A strand valine, with three aromatic side chains of the starting antibody Fv gathered around it, marks this site on ferrous iron transport protein A from Eubacteriales. All structures here are computed, and every outcome is a forecast of how binding changes, not a laboratory measurement.

Target: MKENLHATKKANALCDLKKGQFGCVNGLDSSEGMNRRLQDIGLIEGTTVECVQLSPGGELAAYLVRGAVMALRTEDAAKVYINKM

Starting design: VH: EVQLVESGAEVKKPGASVKVSCKASGYGSLYRQIHWVRQAPGQRLEWMGWIFLLFGITKYSQKFQDRVTITRDTSASTAYMELSSLRSEDTAIYYCARDSDPRRDGGKPPSLAVIYYWGQGTLVTVSS VL: QSALTQPASVSGSPGQSITISCTGTSSDIGYYDIVSWFQQHPGKAPKLMLYDVSNRPSGVSSRFSGSKSGNTASLTISGLQAEDEADYYCSSLTSSYTWVFGGGTKLTVL

Structure prediction before any mutation:
Amino acid sequence: MKENLHATKKANALCDLKKGQFGCVNGLDSSEGMNRRLQDIGLIEGTTVECVQLSPGGELAAYLVRGAVMALRTEDAAKVYINKM
Amino acid sequence: EVQLVESGAEVKKPGASVKVSCKASGYGSLYRQIHWVRQAPGQRLEWMGWIFLLFGITKYSQKFQDRVTITRDTSASTAYMELSSLRSEDTAIYYCARDSDPRRDGGKPPSLAVIYYWGQGTLVTVSS
Amino acid sequence: QSALTQPASVSGSPGQSITISCTGTSSDIGYYDIVSWFQQHPGKAPKLMLYDVSNRPSGVSSRFSGSKSGNTASLTISGLQAEDEADYYCSSLTSSYTWVFGGGTKLTVL
Repeated sequence: MKENLHATKKANALCDLKKGQFGCVNGLDSSEGMNRRLQDIGLIEGTTVECVQLSPGGELAAYLVRGAVMALRTEDAAKVYINKM
Repeated sequence: EVQLVESGAEVKKPGASVKVSCKASGYGSLYRQIHWVRQAPGQRLEWMGWIFLLFGITKYSQKFQDRVTITRDTSASTAYMELSSLRSEDTAIYYCARDSDPRRDGGKPPSLAVIYYWGQGTLVTVSS
Repeated sequence: QSALTQPASVSGSPGQSITISCTGTSSDIGYYDIVSWFQQHPGKAPKLMLYDVSNRPSGVSSRFSGSKSGNTASLTISGLQAEDEADYYCSSLTSSYTWVFGGGTKLTVL
């Protein structure tokens, strides 16, 4: 746990991006199995990600990551920390 | 197993339109991009665009964007490419191709989706 | 969008190594490390031989290897065999998230 996270700025997650917004990956949740899967699809620190569409119910969103579209559930996207761009 | 099956060969006159279908089978096909790539006789491969089947999100080549429309039918796991205002230079084999899922296709981390699986190709002949 | 530049043809004898180049600009092949190589035999659809510059899909021989420096990627085929005779195309993701192919190289095995 980072000691100063709450003292500086609230981290944004990938699921906070609205359609057309961009983020830069800043970190992942510490769950080792999920982190590996997210990294395998290219969600590593410094990667630019665009939210290109949200499902009507908001449960699923499409993200463009280095030319590939990935559909992620909100719960998975919440584990990807970003800096809004 | 991933398979891409395209519709049959077409013969068209200049000025007409053609619509080629590509049925994508296999695990997770709705969650992937279907690319359209053409190859005129003796010519290089040309990327035309892609569609992400689940949401219908598209990206087009600048060369083709005014004449190509890529659509899909999610219930049939099928993509369509329609090319309008056909000319003789549009005579080509039209391929659909699917990107890989890096988690499923054994790529090294970090892996990105790539154009991996190819349909058999659809010959479209445009002649007077 | 201009095609990536490949030599029109390359030849080699069985057992030799050959290298096929693929050159573009900083806005296409030089922008990302997302470069693929495809083998195409006559009348057949292309087959992926390498992705992400140097990675082989399952079932592709270790005789096929790849590298990239700046705006030029290379495919090397070692231990040439008759069945390697085919057309070879590179492709790259561009900075605008489109794909571009090379002009193709005919490999002849003598």

Numbering is sequential along each chain, and binder residues are labelled VH or VL. The valine, target V69, meets VH Q33, W50 and F52, and VH Q33 also hydrogen bonds to the target backbone at G67 and V69. VH F55 and I57 cover target Q53 on another strand, CDR-H3 lies against the helix bearing target R37, D40 and I41, and CDR-L3 surrounds target G67 in a loop.

## Round 1: VH A113P

With VH A113P, the binder is predicted to underperform the starting design by a wide margin. The alanine, in CDR-H3, only grazes target A68, and the proline variant cannot be placed reliably on the target. Proline restricts the backbone and removes its amide hydrogen, so it may disturb the shape of the loop. The alanine stays.

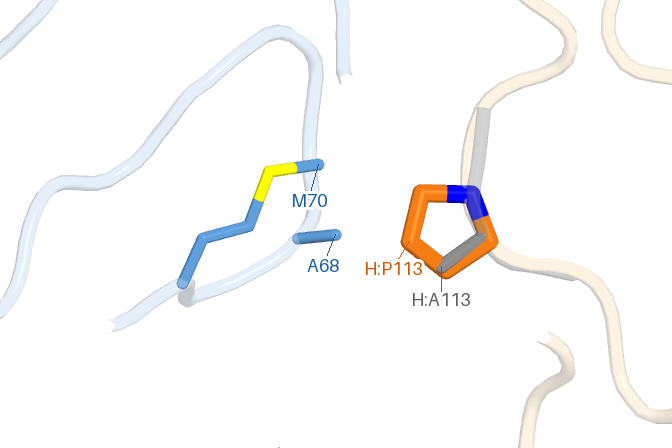
VH A113P near target A68 and M70, with the old side chain gray, the new one orange and target residues blue. These views use one predicted model apiece and draw its polar contacts as dashes; the text counts only contacts that most of the models share.

## Round 2: VH F52L

If VH F52L is made, predicted binding goes up. In CDR-H2, phenylalanine lies against target V69 and A71, whereas leucine meets V69 and M70 in a shifted pose. VH Y31 trades its packing on target A71 for a backbone-to-backbone hydrogen bond with it and reaches L72, while VH Y27 picks up target R37. VH Q33 gives up target A68 and its bond to G67. The smaller hydrophobic side chain may let CDR-H1 settle against the strand. This variant becomes the current lead.

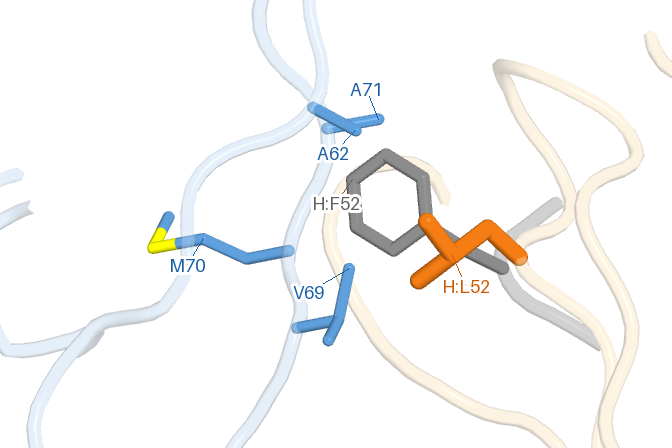
VH F52L beside target A62, V69, M70 and A71, with the old binder laid onto the new pose.

## Round 3: VH A113P

Modeling suggests that VH A113P, now on the leucine background, costs the binder much of its affinity. Here the alanine rests against target G67, and the proline again leaves the binding geometry uncertain. The change in CDR-H2 does not appear to relieve the problem, and the current lead stands.

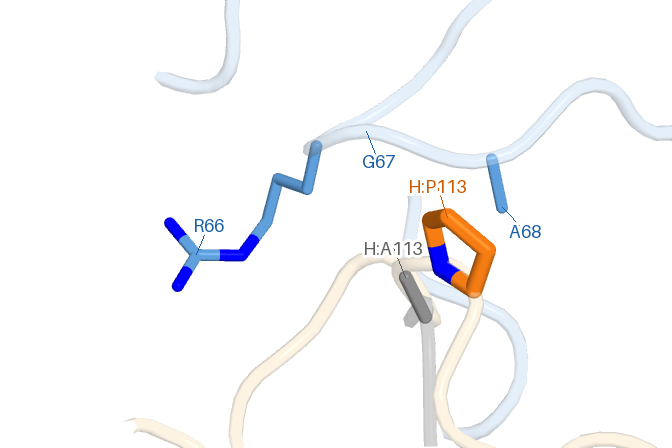
VH A113P near target R66, G67 and A68, with the variant laid onto the earlier design's pose.

## Round 4: VH R32W

Once VH R32W is in the sequence, expected affinity is far lower. This CDR-H1 arginine hydrogen bonds to the backbone of target D40 and I41 and leans on I41. Tryptophan is bulky and has only one side-chain donor, so it probably cannot reproduce that arrangement. No dependable complex emerges, and arginine is retained.

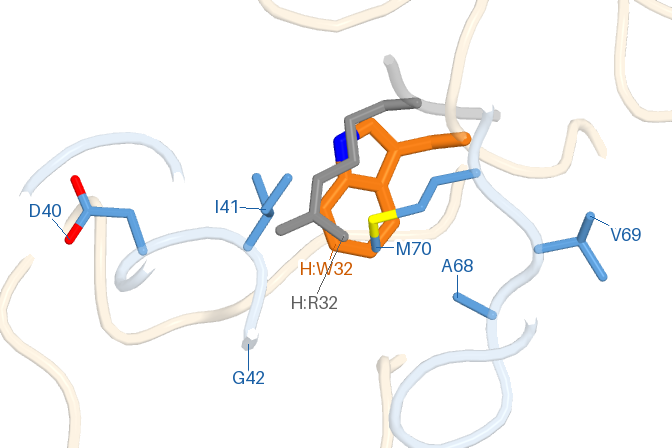
VH R32W among target D40, I41, G42, A68, V69 and M70.

## Round 5: VH Y27N

Per the model, VH Y27N probably impairs recognition of the target severely. The tyrosine, in CDR-H1, lies against target R37, where a ring offers a broad surface to the long arginine side chain. Asparagine may lose that surface or some support for its own loop, but the variant's placement is too uncertain to tell. It is dropped.

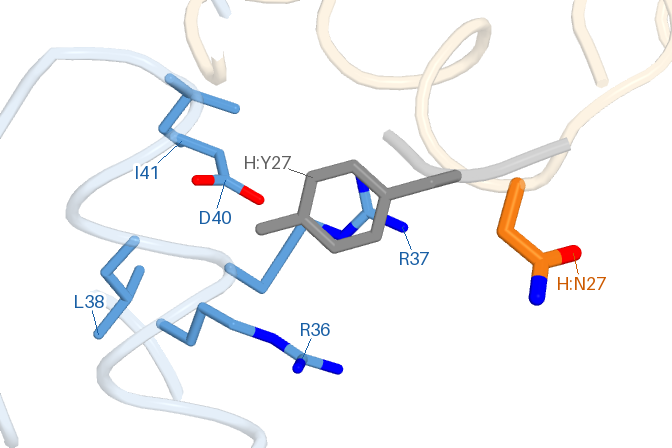
VH Y27N beside target R36, R37, L38, D40 and I41.

## Round 6: VH L52Y

With VH L52Y, the binder is predicted to underperform the current lead. Tyrosine keeps target V69 but misses M70, and the pose moves. VH Q33 recovers target G67 and A68, and VH L112 also meets A68. However, VH Y31 loses target L72 and its backbone bond to A71, and VH Y27 leaves target R37. This largely reverses round 2, suggesting that a ring here holds CDR-H1 in a poorer position. Leucine stays.

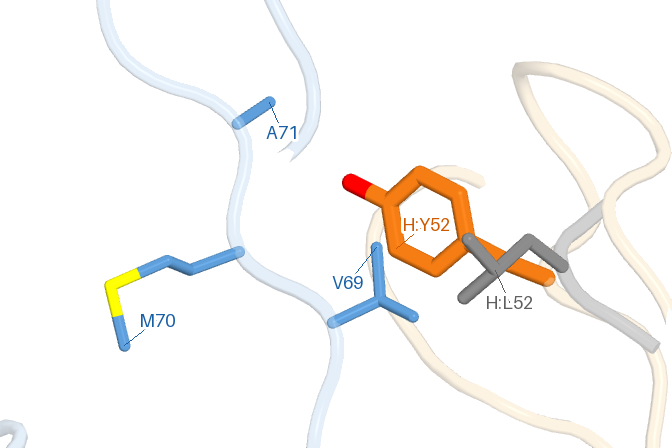
VH L52Y beside target V69, M70 and A71, with the old binder laid onto the new pose.

## Round 7: VL Y97N

If VL Y97N is made, computed binding goes up. The CDR-L3 tyrosine rests on target L64, whereas the smaller asparagine sits against G67. As the pose adjusts, VH Y31 gains packing on target A71 and R73, and VH Q33 on target A68. In exchange, VH R32 loses its bond to target I41, VH L52 leaves target V69, and VH L54 leaves target L72. The benefit may come from reseating VH more than from the asparagine's own contact. The substitution joins the current lead.

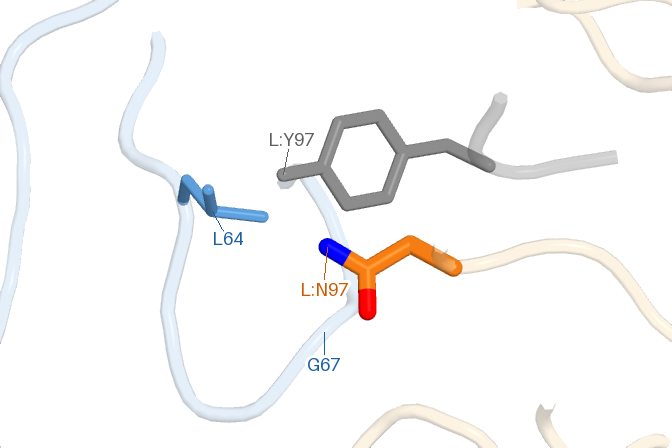
VL Y97N beside target L64 and G67.

## Round 8: VH L52F

Modeling suggests that, upon VH L52F, the binder loses affinity. The restored phenylalanine exchanges target M70 for V69 and A71, and VH Q33 regains its bond to target G67. VH Y31 loses its backbone bond to target A71 and its packing on R73, and VH L54 loses target L60. Both aromatic residues at VH 52 thus come without the M70 contact and the A71 bond, which may explain why leucine prevails.

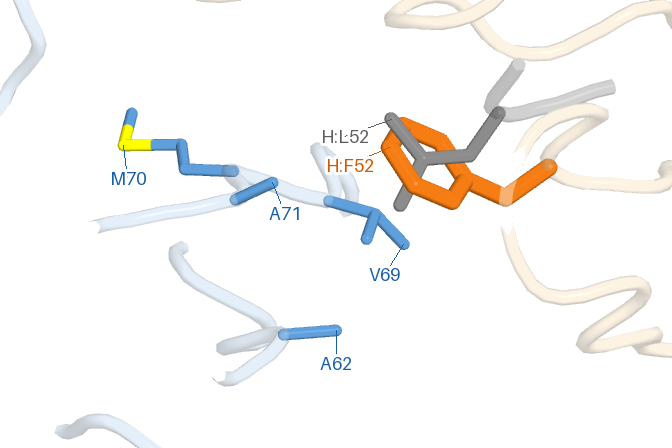
VH L52F beside target A62, V69, M70 and A71.

## Round 9: VH A113P

Once VH A113P is added to the current lead, predicted affinity is again much lower. This time a complex can be modelled: proline presses on target A68, which alanine merely brushes, the pose shifts, and neighbouring VH L112 loses target V65. The closer contact apparently does not make up for disturbing the loop, and alanine is kept.

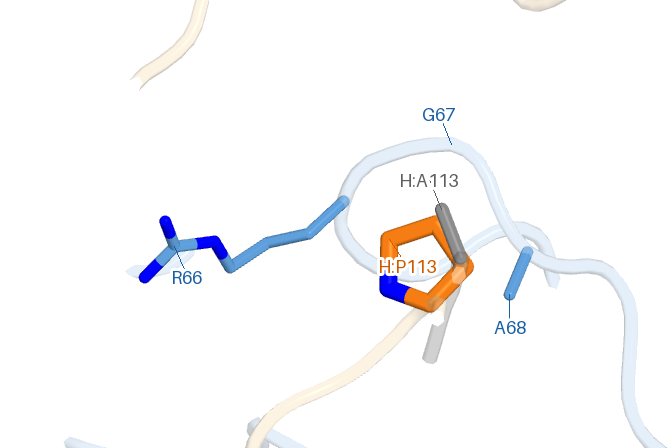
VH A113P near target R66, G67 and A68.

## Round 10: VH I57V

Per the model, VH I57V probably impairs recognition. Both side chains contact target Q53 from CDR-H2, but with valine, VH Y31 no longer packs on target R73. Isoleucine's extra carbon may help seat the binder, although the contacts do not show how the effect travels. Isoleucine stays.

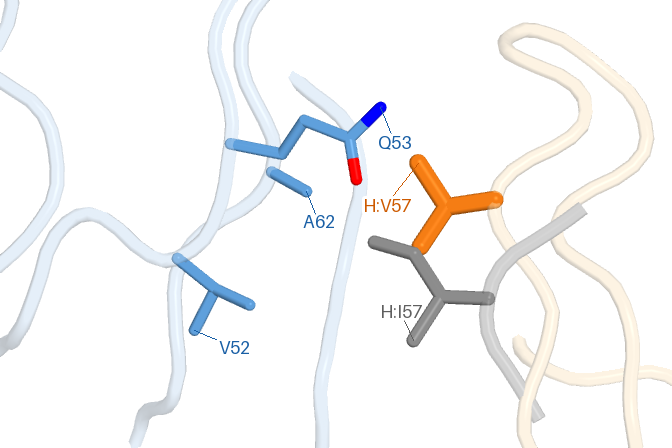
VH I57V beside target V52, Q53 and A62.

## Round 11: VH S100A

With VH S100A, the binder is predicted to fall behind the current lead. Neither residue makes lasting contact with the target, and VH R104 even gains a salt bridge to target D40. The contacts do not explain the loss, though the serine hydroxyl may help organize CDR-H3. Serine is retained.

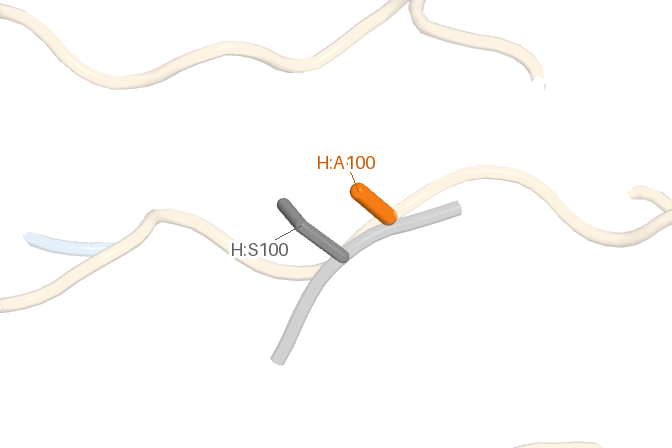
VH S100A, with no target residue close enough to be drawn.

## Round 12: VH Y31L

If VH Y31L is made, predicted binding goes down. The tyrosine spans target L60, A71 and R73 and hydrogen bonds to R73. Leucine keeps only the A71 packing and backbone bond. Elsewhere, VH I57 gains target V52 and VH P102 loses target D40. Hydrophobicity alone seems insufficient without tyrosine's reach and hydroxyl, and the current lead is unchanged.

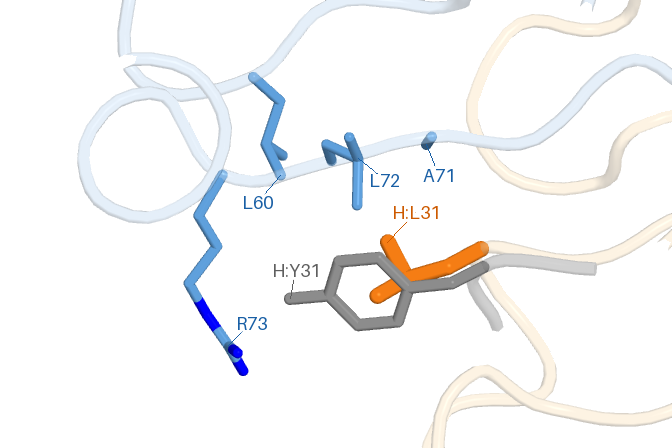
VH Y31L beside target L60, A71, L72 and R73.

## Round 13: VH Y116A

Modeling suggests that, upon VH Y116A, the binder roughly retains its affinity. This CDR-H3 position has no persistent target contact with either side chain, and VH P102 slips off target D40 at no evident cost. With nothing gained, the substitution is not carried forward.

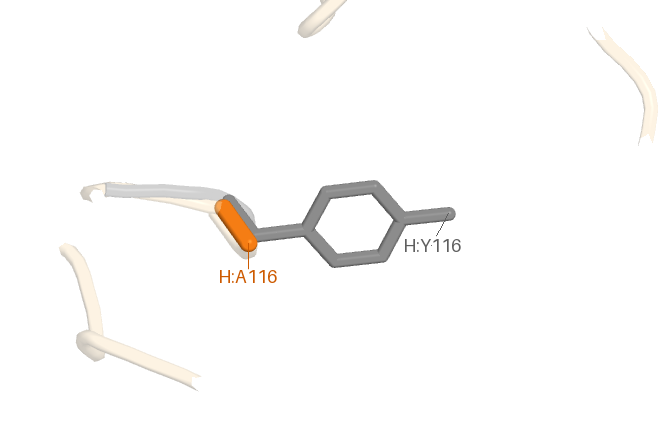
VH Y116A, with no target residue near enough to appear.

## Round 14: VH G107D

Once VH G107D is in the sequence, expected affinity is about the same. Neither glycine nor aspartate engages the target steadily, so the added CDR-H3 charge presumably faces solvent. The contact between VH P102 and target D40 again proves dispensable. The current lead keeps its glycine.

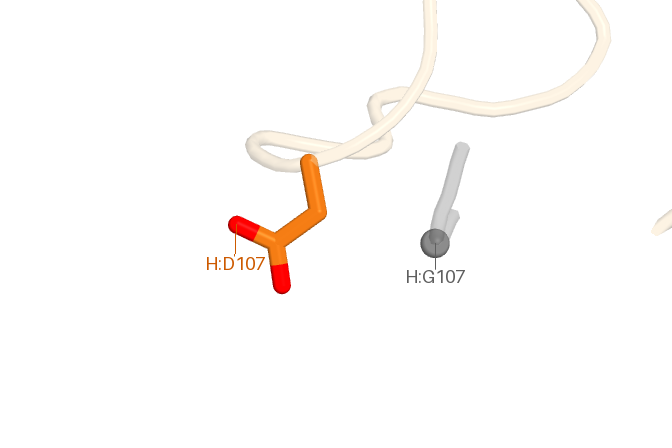
VH G107D, with the old binder laid onto the new pose and no target residue in range.

## Round 15: VH Y31E

Per the model, VH Y31E probably weakens recognition. Glutamate could in principle pair with target R73, but no salt bridge forms. Like leucine, it keeps the packing and backbone bond at target A71 while losing L60 and R73. Both results suggest that the tyrosine side chain is needed to span these residues, and it stays.

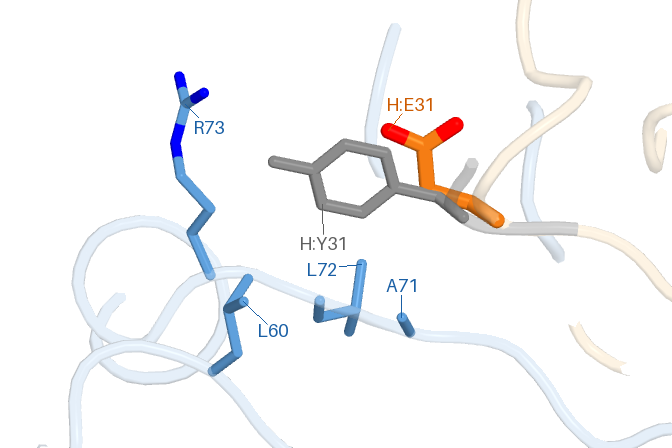
VH Y31E beside target L60, A71, L72 and R73.

## Round 16: VH P102G

With VH P102G, the binder is predicted to outperform the current lead. Proline lies against target D40 and I41, which glycine only skims, and VH R104 forms a salt bridge with target D40. A more flexible CDR-H3 may let the arginine reach the helix without strain. The same bridge accompanies a predicted loss in round 11, however, so it does not guarantee improvement. The substitution is kept.

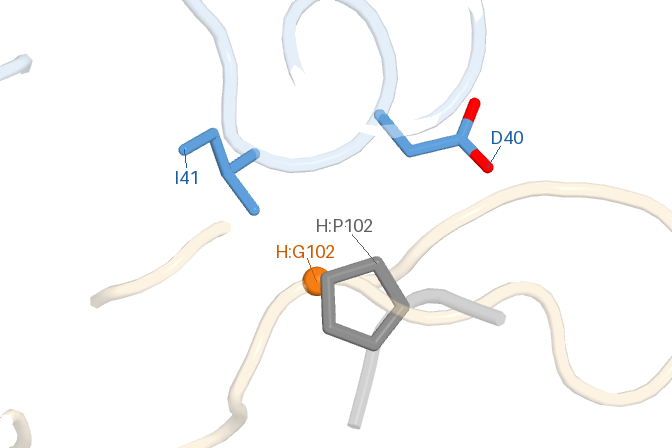
VH P102G beside target D40 and I41.

## What the target favors

The best design combines VH F52L, VL Y97N and VH P102G. It has a confidently modelled interface and is predicted to bind far better than the starting design.

Final design: VH: EVQLVESGAEVKKPGASVKVSCKASGYGSLYRQIHWVRQAPGQRLEWMGWILLLFGITKYSQKFQDRVTITRDTSASTAYMELSSLRSEDTAIYYCARDSDGRRDGGKPPSLAVIYYWGQGTLVTVSS VL: QSALTQPASVSGSPGQSITISCTGTSSDIGYYDIVSWFQQHPGKAPKLMLYDVSNRPSGVSSRFSGSKSGNTASLTISGLQAEDEADYYCSSLTSSNTWVFGGGTKLTVL

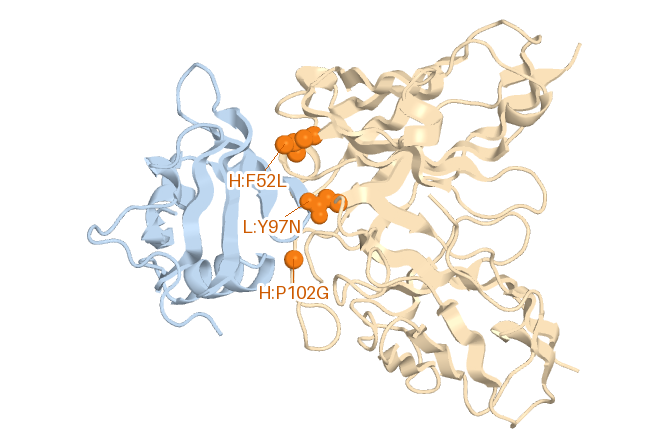
The whole final complex, with the target pale blue, the binder pale orange and side chains that differ from the start as orange spheres.

Along the target's strands, the predictions favor tyrosine at VH 31, spanning target L60, A71 and R73, with leucine at VH 52 against target M70 and isoleucine at VH 57 against target Q53. VH Q33 and W50 hold target V69, and VH F55 covers a broad patch including target Q53, L60, A62 and A71, though these three binder positions are not varied.

At the edges of the site, the predictions favor smaller residues: asparagine over tyrosine at VL 97 beside target G67, and glycine over proline at VH 102 beside the helix. There, VH R104 pairs with target D40 despite the like charge of nearby R36, and VH L112 contacts target I41 and M70.

The predictions argue most strongly against VH A113P, VH R32W and VH Y27N, although the last two are assessed only in an earlier pose. They also disfavor aromatic residues at VH 52, leucine or glutamate at VH 31, valine at VH 57 and alanine at VH 100, even though that last position makes no steady contact with the target.